The target is a bacterial plasmid maintenance system killer protein, possibly a single domain of it. The binder, a 115-residue nanobody, is placed against a mostly helical site bordered by loops. All structures and outcomes described here are computational predictions, and none has been tested in the laboratory.

Target sequence: MIKSYADKRTEKFATDGKHKSIPSHIIKRALMRLVQIDSATCLNDLCLPSSNHLEGLFGDRKGQSGIRINQQYRVFFIFIGGNAYDVEIVNYY

Starting nanobody: QLQLVESGGGLVQAGGSMRLSCAASRNIEDDLVGWHRQAPGKQRELVAKIIEPAIAYADSVKGRFTISRDNTKNTVYLQMNSLKVEDTAVYYCAALEVARVQTYWGQGTQVTVSS

Modelled complex:
């Protein structure tokens, strides 16, 4: 279950389905990824669909996980005890 | 522009089951559709949401409630089992129309669970 967002931009998008910094062409898939994270009971649930490209992150984001929206956008989060924290939509070109 | 009509609410005894329907005025298969509820004196809360194929539930209803859809009827359902007095609320259907980035609400249907 999603328990927190890393910023108000992502939180507003999750609530309203829009934010000026989130391109309209990714809205449906971004919402779908957020619902998948919200429903996940363990990190392995997010391995499917394989288009998620679930990965562990490194460097400044060590301890975070990521799933793919498209080639440019990702959702990053911390997954602990069946919950997701600091959920963030990131432009990752 | 999108109209949502809830039906199926009423009075039910604790432990019972009930199915709510949300009929849309057009195809909603690409939209984020959800059920929300508001008990007297409480804030409205999400119960369940679906954006095909992803589904999520509030912790308080997991294992008891099931959201589903029939795209041939433009209808989203909420099957509610093992009902508790705490489930008493007005239940609202909501749809975020992705193409227009606009949320539409139904008028609500009352669910009353008696002990």
């Amino acid at each position: 279950m999603i328990k927190s967002y890393a910023d108000k931009r992502t939180e507003k998008f999750a609530t309203d389905g829009k934010h000026k910094s989130i391109p309209s062409h990714i809205i449906k898939r971004a919402l779908m990824r957020l619902v998948q994270i919200d429903s996940a009971t363990c990190l392995n649930d997010l391995c499917l669909p394989s288009s998620n490209h679930l990965e562990g992150l490194f460097g400044d984001r060590k301890g975070q996980s990521g799933i793919r929206i498209n080639q440019q956008y990702r959702v990053f989060f911390i997954f602990i005890g069946g919950n997701a924290y600091d959920v963030e939509i990131v432009n990752y070109y | 522009q999108l109209q949502l009509v809830e039906s199926g609410g009423g009075l039910v005894q604790a432990g019972g089951s009930m199915r709510l329907s949300c009929a849309a005025s057009r195809n909603i298969e690409d939209d984020l559709v959800g059920w929300h509820r508001q008990a007297p004196g409480k804030q409205r809360e999400l119960v369940a949401k679906i954006i095909e194929p992803a589904i999520a539930y509030a912790d308080s209803v997991k294992g008891r409630f099931t959201i589903s859809r029939d795209n041939t009827k433009n209808t989203v359902y909420l099957q509610m089992n093992s009902l508790k007095v705490e489930d008493t609320a007005v239940y609202y259907c909501a749809a975020l129309e992705v193409a227009r980035v606009q949320t539409y609400w139904g008028q609500g249907t009352q669910v009353t669970v008696s002990s």

Residues are numbered sequentially along each chain, not by an antibody scheme. At the start, the nanobody's CDR2 loop covers a hydrophobic patch formed by target Leu31, Met32 and Val35. Salt bridges flank it, joining binder Asp30 to target Lys28 and binder Lys49 to target Asp38. Each candidate carries one swap in the binder and is compared with the parent sequence, meaning the best design so far.

The first candidate changes lysine 49 to asparagine in CDR2, where the lysine lies against target Val35 and pairs with Asp38. Predicted affinity decreases sharply, and the swap is dropped. The variant cannot be placed reliably on the target, probably because a short, neutral amide replaces neither the reach nor the charge of lysine.

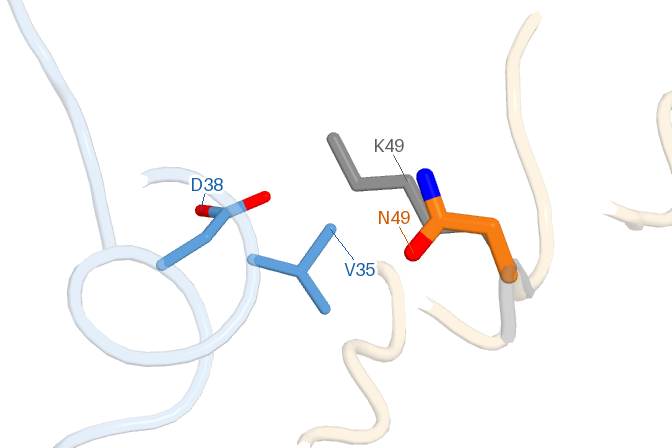
Lysine 49 to asparagine, overlaid on the parent pose, with the old side chain in gray, the new one in orange and target Val35 and Asp38 in blue. Dashes in these pictures mark polar contacts in a single prediction; only those that persist from model to model count as bonds in the text.

Also in CDR2, proline 53 to tyrosine replaces a residue that touches target Met32. The swap is predicted to be very helpful, and this candidate becomes the parent sequence. Tyr53 keeps that contact and extends to target Pro49, while binder Glu52 now meets target Met32 and forms a salt bridge with Lys28. Binder Ala56 and Asp59 lose touch with target Asp38 and Met1, respectively. The ring likely covers more nonpolar surface, and removing proline may also let the loop settle differently.

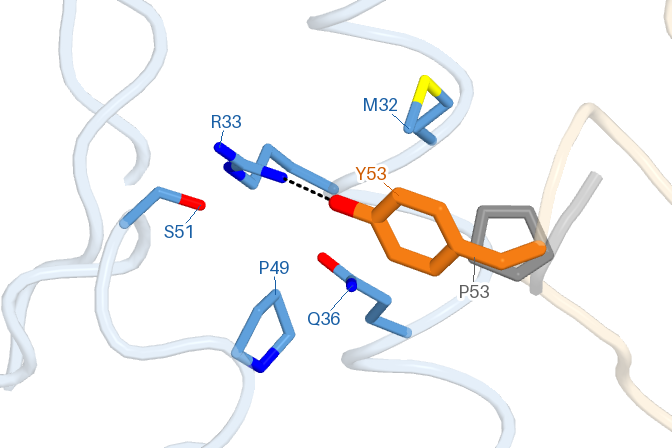
Proline 53 to tyrosine, with target Met32, Arg33, Gln36 and Pro49.

Glutamine 102 to glutamate alters a CDR3 residue with no consistent target contact. It is predicted to be harmless but brings no gain, so glutamine stays. The glutamate also finds no steady partner, which may be why its charge matters little.

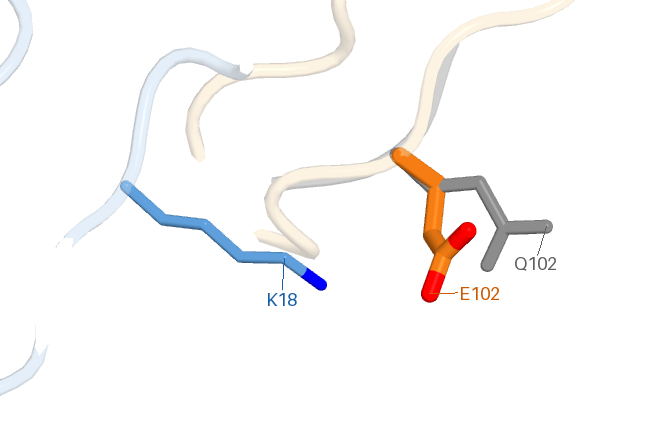
Glutamine 102 to glutamate, with target Lys18.

Lysine 49 to serine revisits the side chain that spans target Val35 and Asp38. The result is computed to be strongly unfavorable, and lysine is retained. No dependable binding arrangement emerges; like asparagine, serine is presumably too short and lacks the charge to pair with the aspartate.

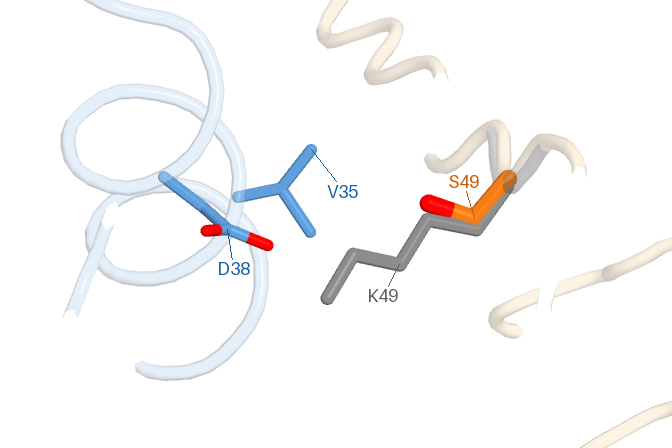
Lysine 49 to serine, overlaid on the parent pose beside target Val35 and Asp38.

In CDR3, leucine 96 to tyrosine changes a residue resting against target Asp16. Predicted affinity decreases, and the parent sequence stands. The tyrosine contacts target Gly17 and Leu31 and donates or accepts a hydrogen bond at the Gly17 backbone. These new contacts do not explain the loss, though fitting the larger ring may carry a cost.

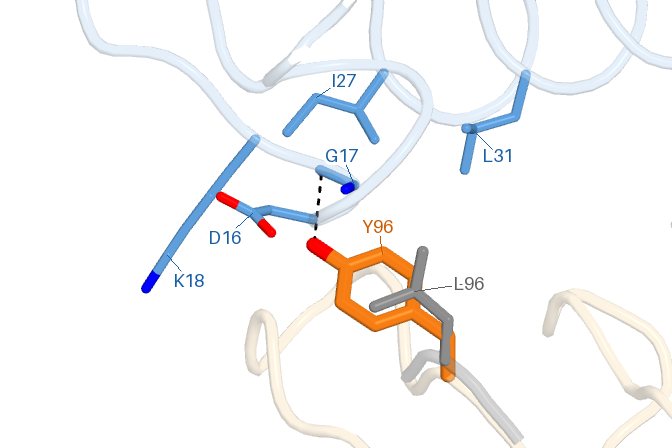
Leucine 96 to tyrosine, with target Asp16, Gly17 and Leu31.

The next candidate takes valine 98 to tyrosine, at a CDR3 position lying against target Ile27 and Lys28. This is predicted to be very harmful and is discarded. Tyrosine touches the same residues, so the contacts alone give no explanation. The space may suit a compact side chain better than a long aromatic one.

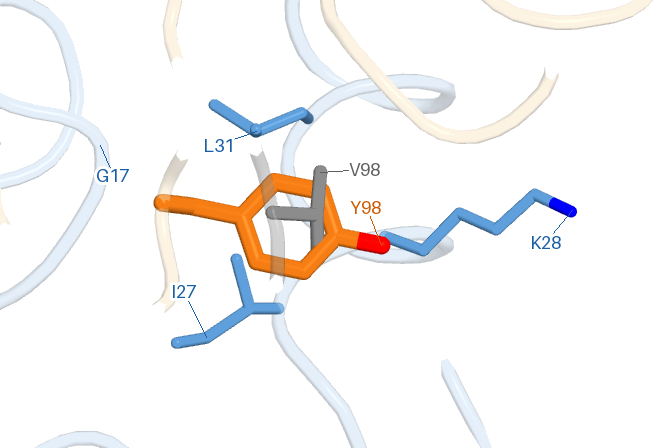
Valine 98 to tyrosine, with target Gly17, Ile27, Lys28 and Leu31.

Isoleucine 51 to valine concerns the CDR2 residue nestled among target Lys28, Leu31, Met32 and Val35. Predicted affinity decreases steeply, so isoleucine remains. Valine still meets target Met32 and Val35 but no longer reaches Lys28 or Leu31. Removing just one carbon apparently leaves the center of the hydrophobic patch underfilled.

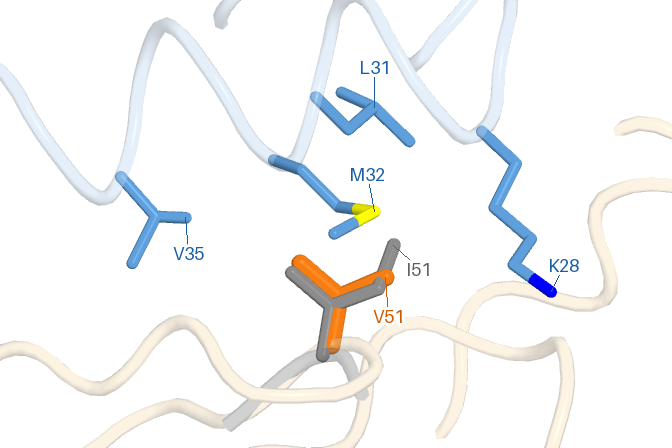
Isoleucine 51 to valine, with target Lys28, Leu31, Met32 and Val35.

Valine 98 to lysine returns to the contact with target Ile27 and Lys28. The swap is computed to be highly unfavorable and is not kept. The complex has no well-defined arrangement. Lysine, like tyrosine, may be too long here, and its charge could also repel target Lys28.

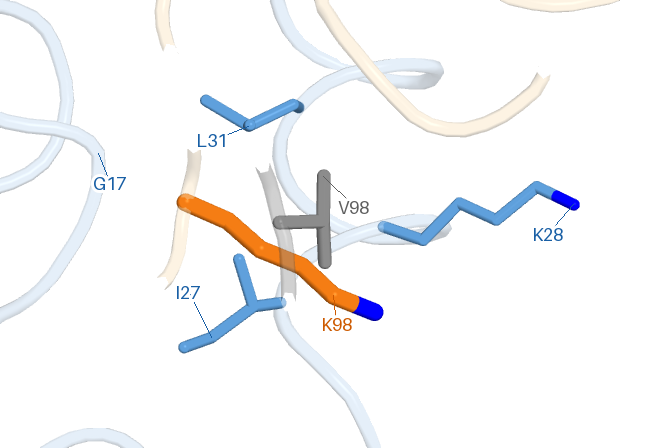
Valine 98 to lysine, with target Gly17, Ile27, Lys28 and Leu31.

Tyrosine 53 to aspartate exchanges the ring lying on target Met32 and Pro49. Predicted affinity decreases greatly, and tyrosine stays. Aspartate only grazes Met32 and misses Pro49, suggesting that a small, charged group is a poor match for this nonpolar surface.

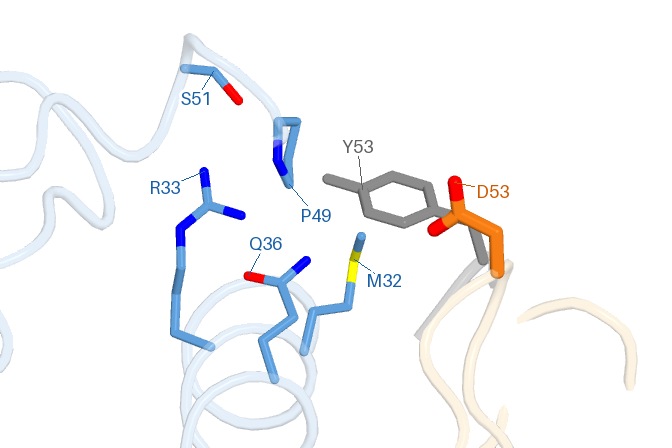
Tyrosine 53 to aspartate, with target Met32, Arg33, Gln36 and Pro49.

Tyrosine 53 to asparagine puts a neutral amide at the same contact with target Met32 and Pro49. It is predicted to be harmful and is set aside. Asparagine also makes only a glancing contact with Met32. The loss is smaller than with aspartate, which suggests that missing packing hurts both and negative charge adds a penalty.

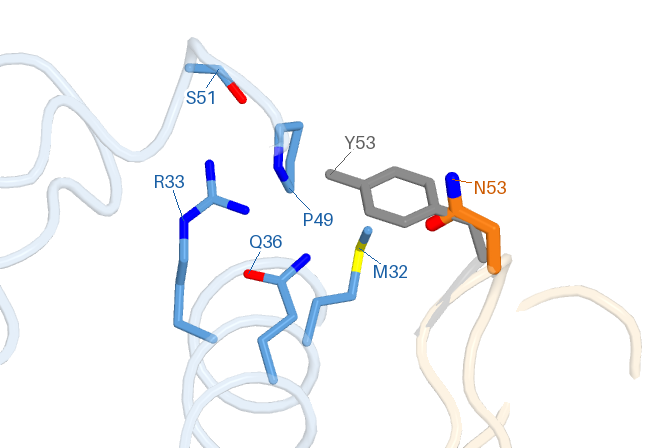
Tyrosine 53 to asparagine, with target Met32, Arg33, Gln36 and Pro49.

Alanine 56 to isoleucine changes a CDR2 residue that touches target Ser39. This candidate is computed to be strongly unfavorable, leaving the parent sequence in place. Its position on the target is uncertain, so new contacts cannot be assigned. A branched side chain probably lacks room where the binder runs close to the helix.

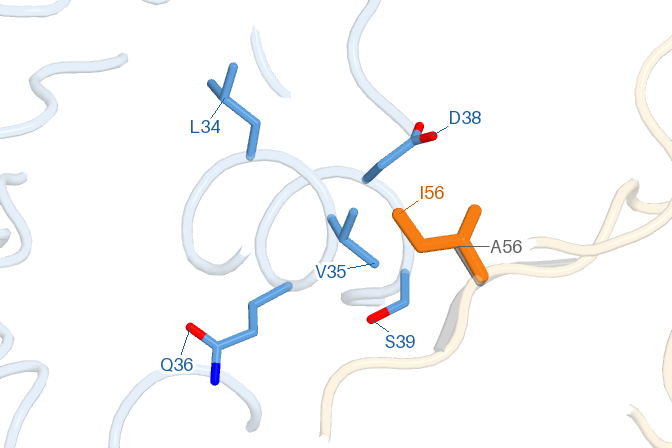
Alanine 56 to isoleucine, overlaid on the parent pose near target Val35, Asp38 and Ser39.

In CDR1, isoleucine 28 to valine involves a residue with no lasting target contact. Predicted affinity increases, and the swap joins Tyr53 in the parent sequence. Valine makes no steady contact either, but binder Ala56 regains target Asp38 and framework Asp59 regains target Met1. The effect seems indirect, perhaps through loop packing that adjusts how the nanobody sits.

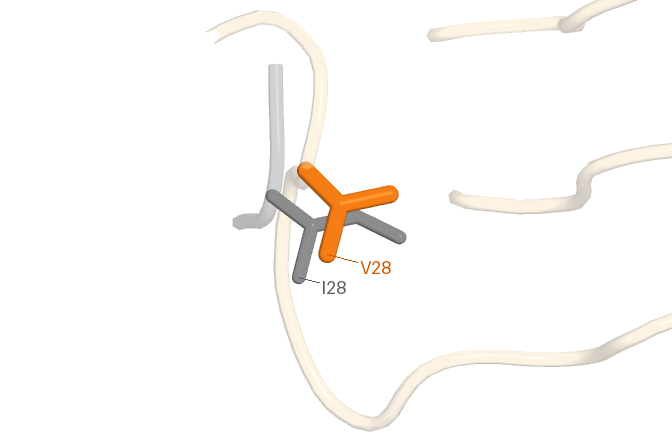
Isoleucine 28 to valine, with no target residue near enough to be drawn.

Valine 101 to threonine modifies the CDR3 residue next to target Lys18. The swap is predicted to be helpful and is carried into the parent sequence. Threonine preserves that contact, and binder Leu96 now also touches target Gly17. A similarly shaped side chain bearing a hydroxyl may suit this polar edge better, although no new hydrogen bond is seen.

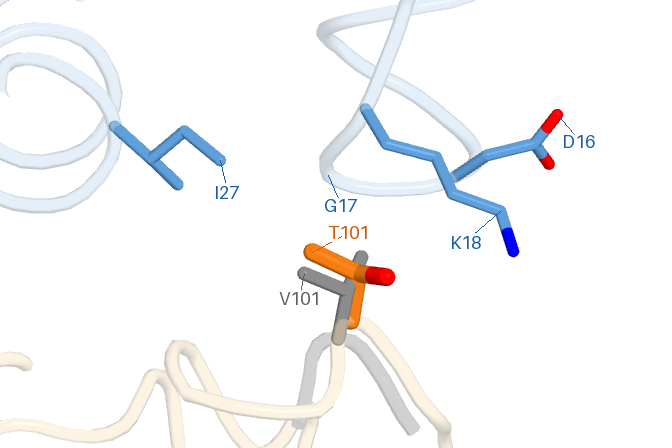
Valine 101 to threonine, with target Asp16, Gly17, Lys18 and Ile27.

Tyrosine 53 to glycine again changes the residue covering target Met32 and Pro49. It is computed to be unfavorable, and tyrosine is retained. Glycine holds no stable contact with the target, implying that backbone freedom alone cannot substitute for the ring's packing.

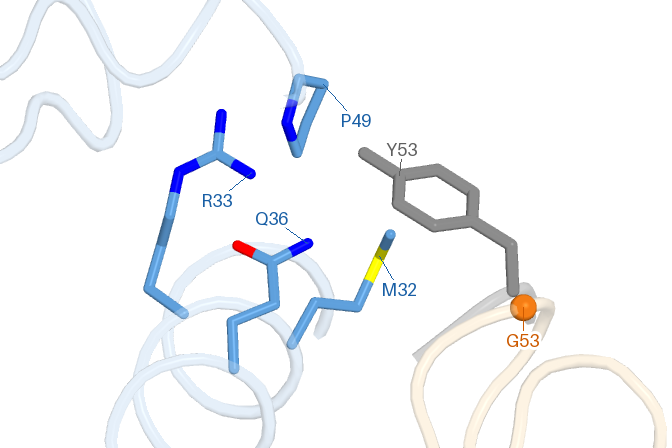
Tyrosine 53 to glycine, with target Met32, Arg33, Gln36 and Pro49.

Glutamate 52 to aspartate shortens a CDR2 side chain that lies against target Lys28 and Met32 and pairs with the lysine's charge. Predicted affinity is essentially unchanged, and the parent sequence keeps glutamate. Aspartate maintains these interactions, while binder Tyr53 gains a hydrogen bond to target Arg33 and binder Leu96 loses target Gly17. Either acid appears able to serve here.

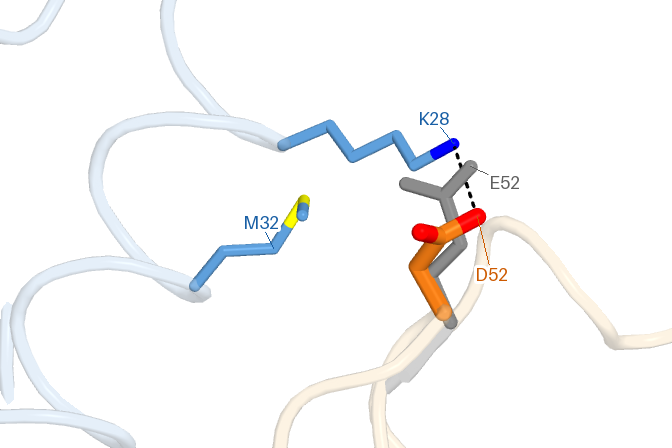
Glutamate 52 to aspartate, with target Lys28 and Met32.

Lysine 49 to tryptophan puts an aromatic group where the lysine meets target Val35 and Asp38. The swap is predicted to be very harmful and is rejected. No reliable placement is found. Nonpolar bulk does not rescue what the small polar residues also lost, pointing to the salt bridge as the likely requirement.

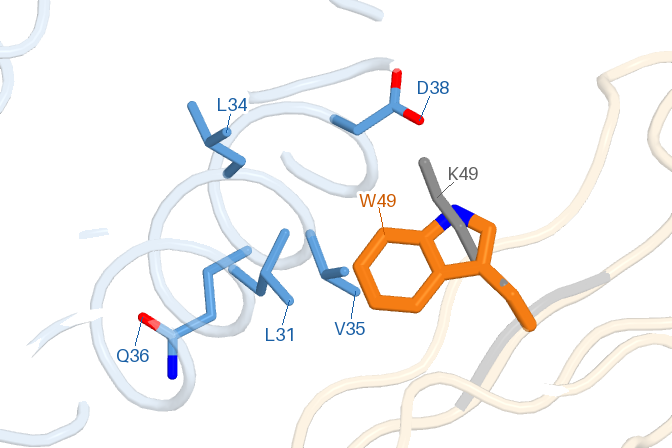
Lysine 49 to tryptophan, overlaid on the parent pose near target Leu31, Val35 and Asp38.

Alanine 56 to threonine changes a residue that now touches both target Asp38 and Ser39. Predicted affinity decreases, so alanine stays. Threonine keeps both contacts, adds target Val35 and forms a hydrogen bond with Asp38, but binder Lys49 loses its salt bridge to that aspartate. As with isoleucine, extra bulk probably crowds this spot, here displacing a more valuable interaction.

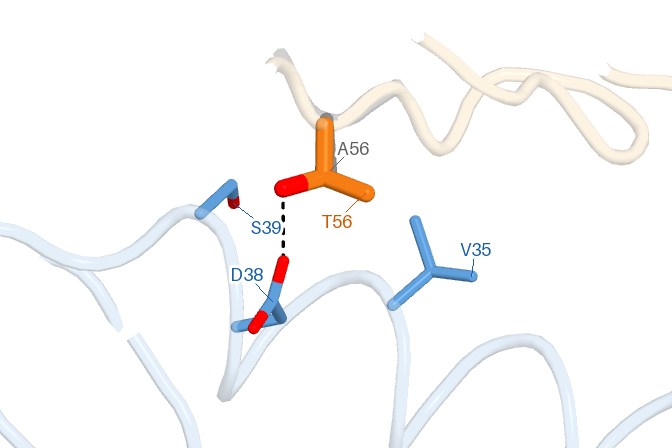
Alanine 56 to threonine, with target Val35, Asp38 and Ser39.

The best design combines proline 53 to tyrosine, isoleucine 28 to valine and valine 101 to threonine. It is computed to be far more favorable than the starting nanobody, and its interface is predicted with confidence.

Final nanobody: QLQLVESGGGLVQAGGSMRLSCAASRNVEDDLVGWHRQAPGKQRELVAKIIEYAIAYADSVKGRFTISRDNTKNTVYLQMNSLKVEDTAVYYCAALEVARTQTYWGQGTQVTVSS

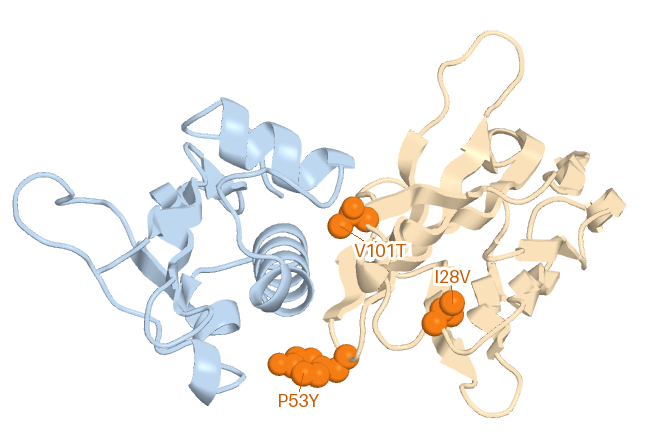
The final complex, with the target in pale blue, the binder in pale orange and the side chains that differ from the start as orange spheres.

For this target, the predictions favor closely fitted nonpolar packing flanked by complementary charges. CDR2 carries most of the interface: Ile51 fills the patch around target Leu31, Met32 and Val35, and the aromatic Tyr53 extends coverage to target Pro49. On one side, binder Lys49 supplies a long, positive side chain for target Asp38. On the other, binder Asp30 and either acid at position 52 pair with target Lys28. Around this core, the preferred binder residues are a small alanine at 56, aliphatic leucine at 96, compact valine at 98 and polar threonine at 101, with valine at 28 apparently helping indirectly.

The predictions disfavor replacing binder Lys49, shortening Ile51, trading the ring at 53 for a small residue, or enlarging positions 56, 96 and 98. Added contacts do not ensure higher predicted affinity, particularly when they come at the expense of the salt bridge to target Asp38.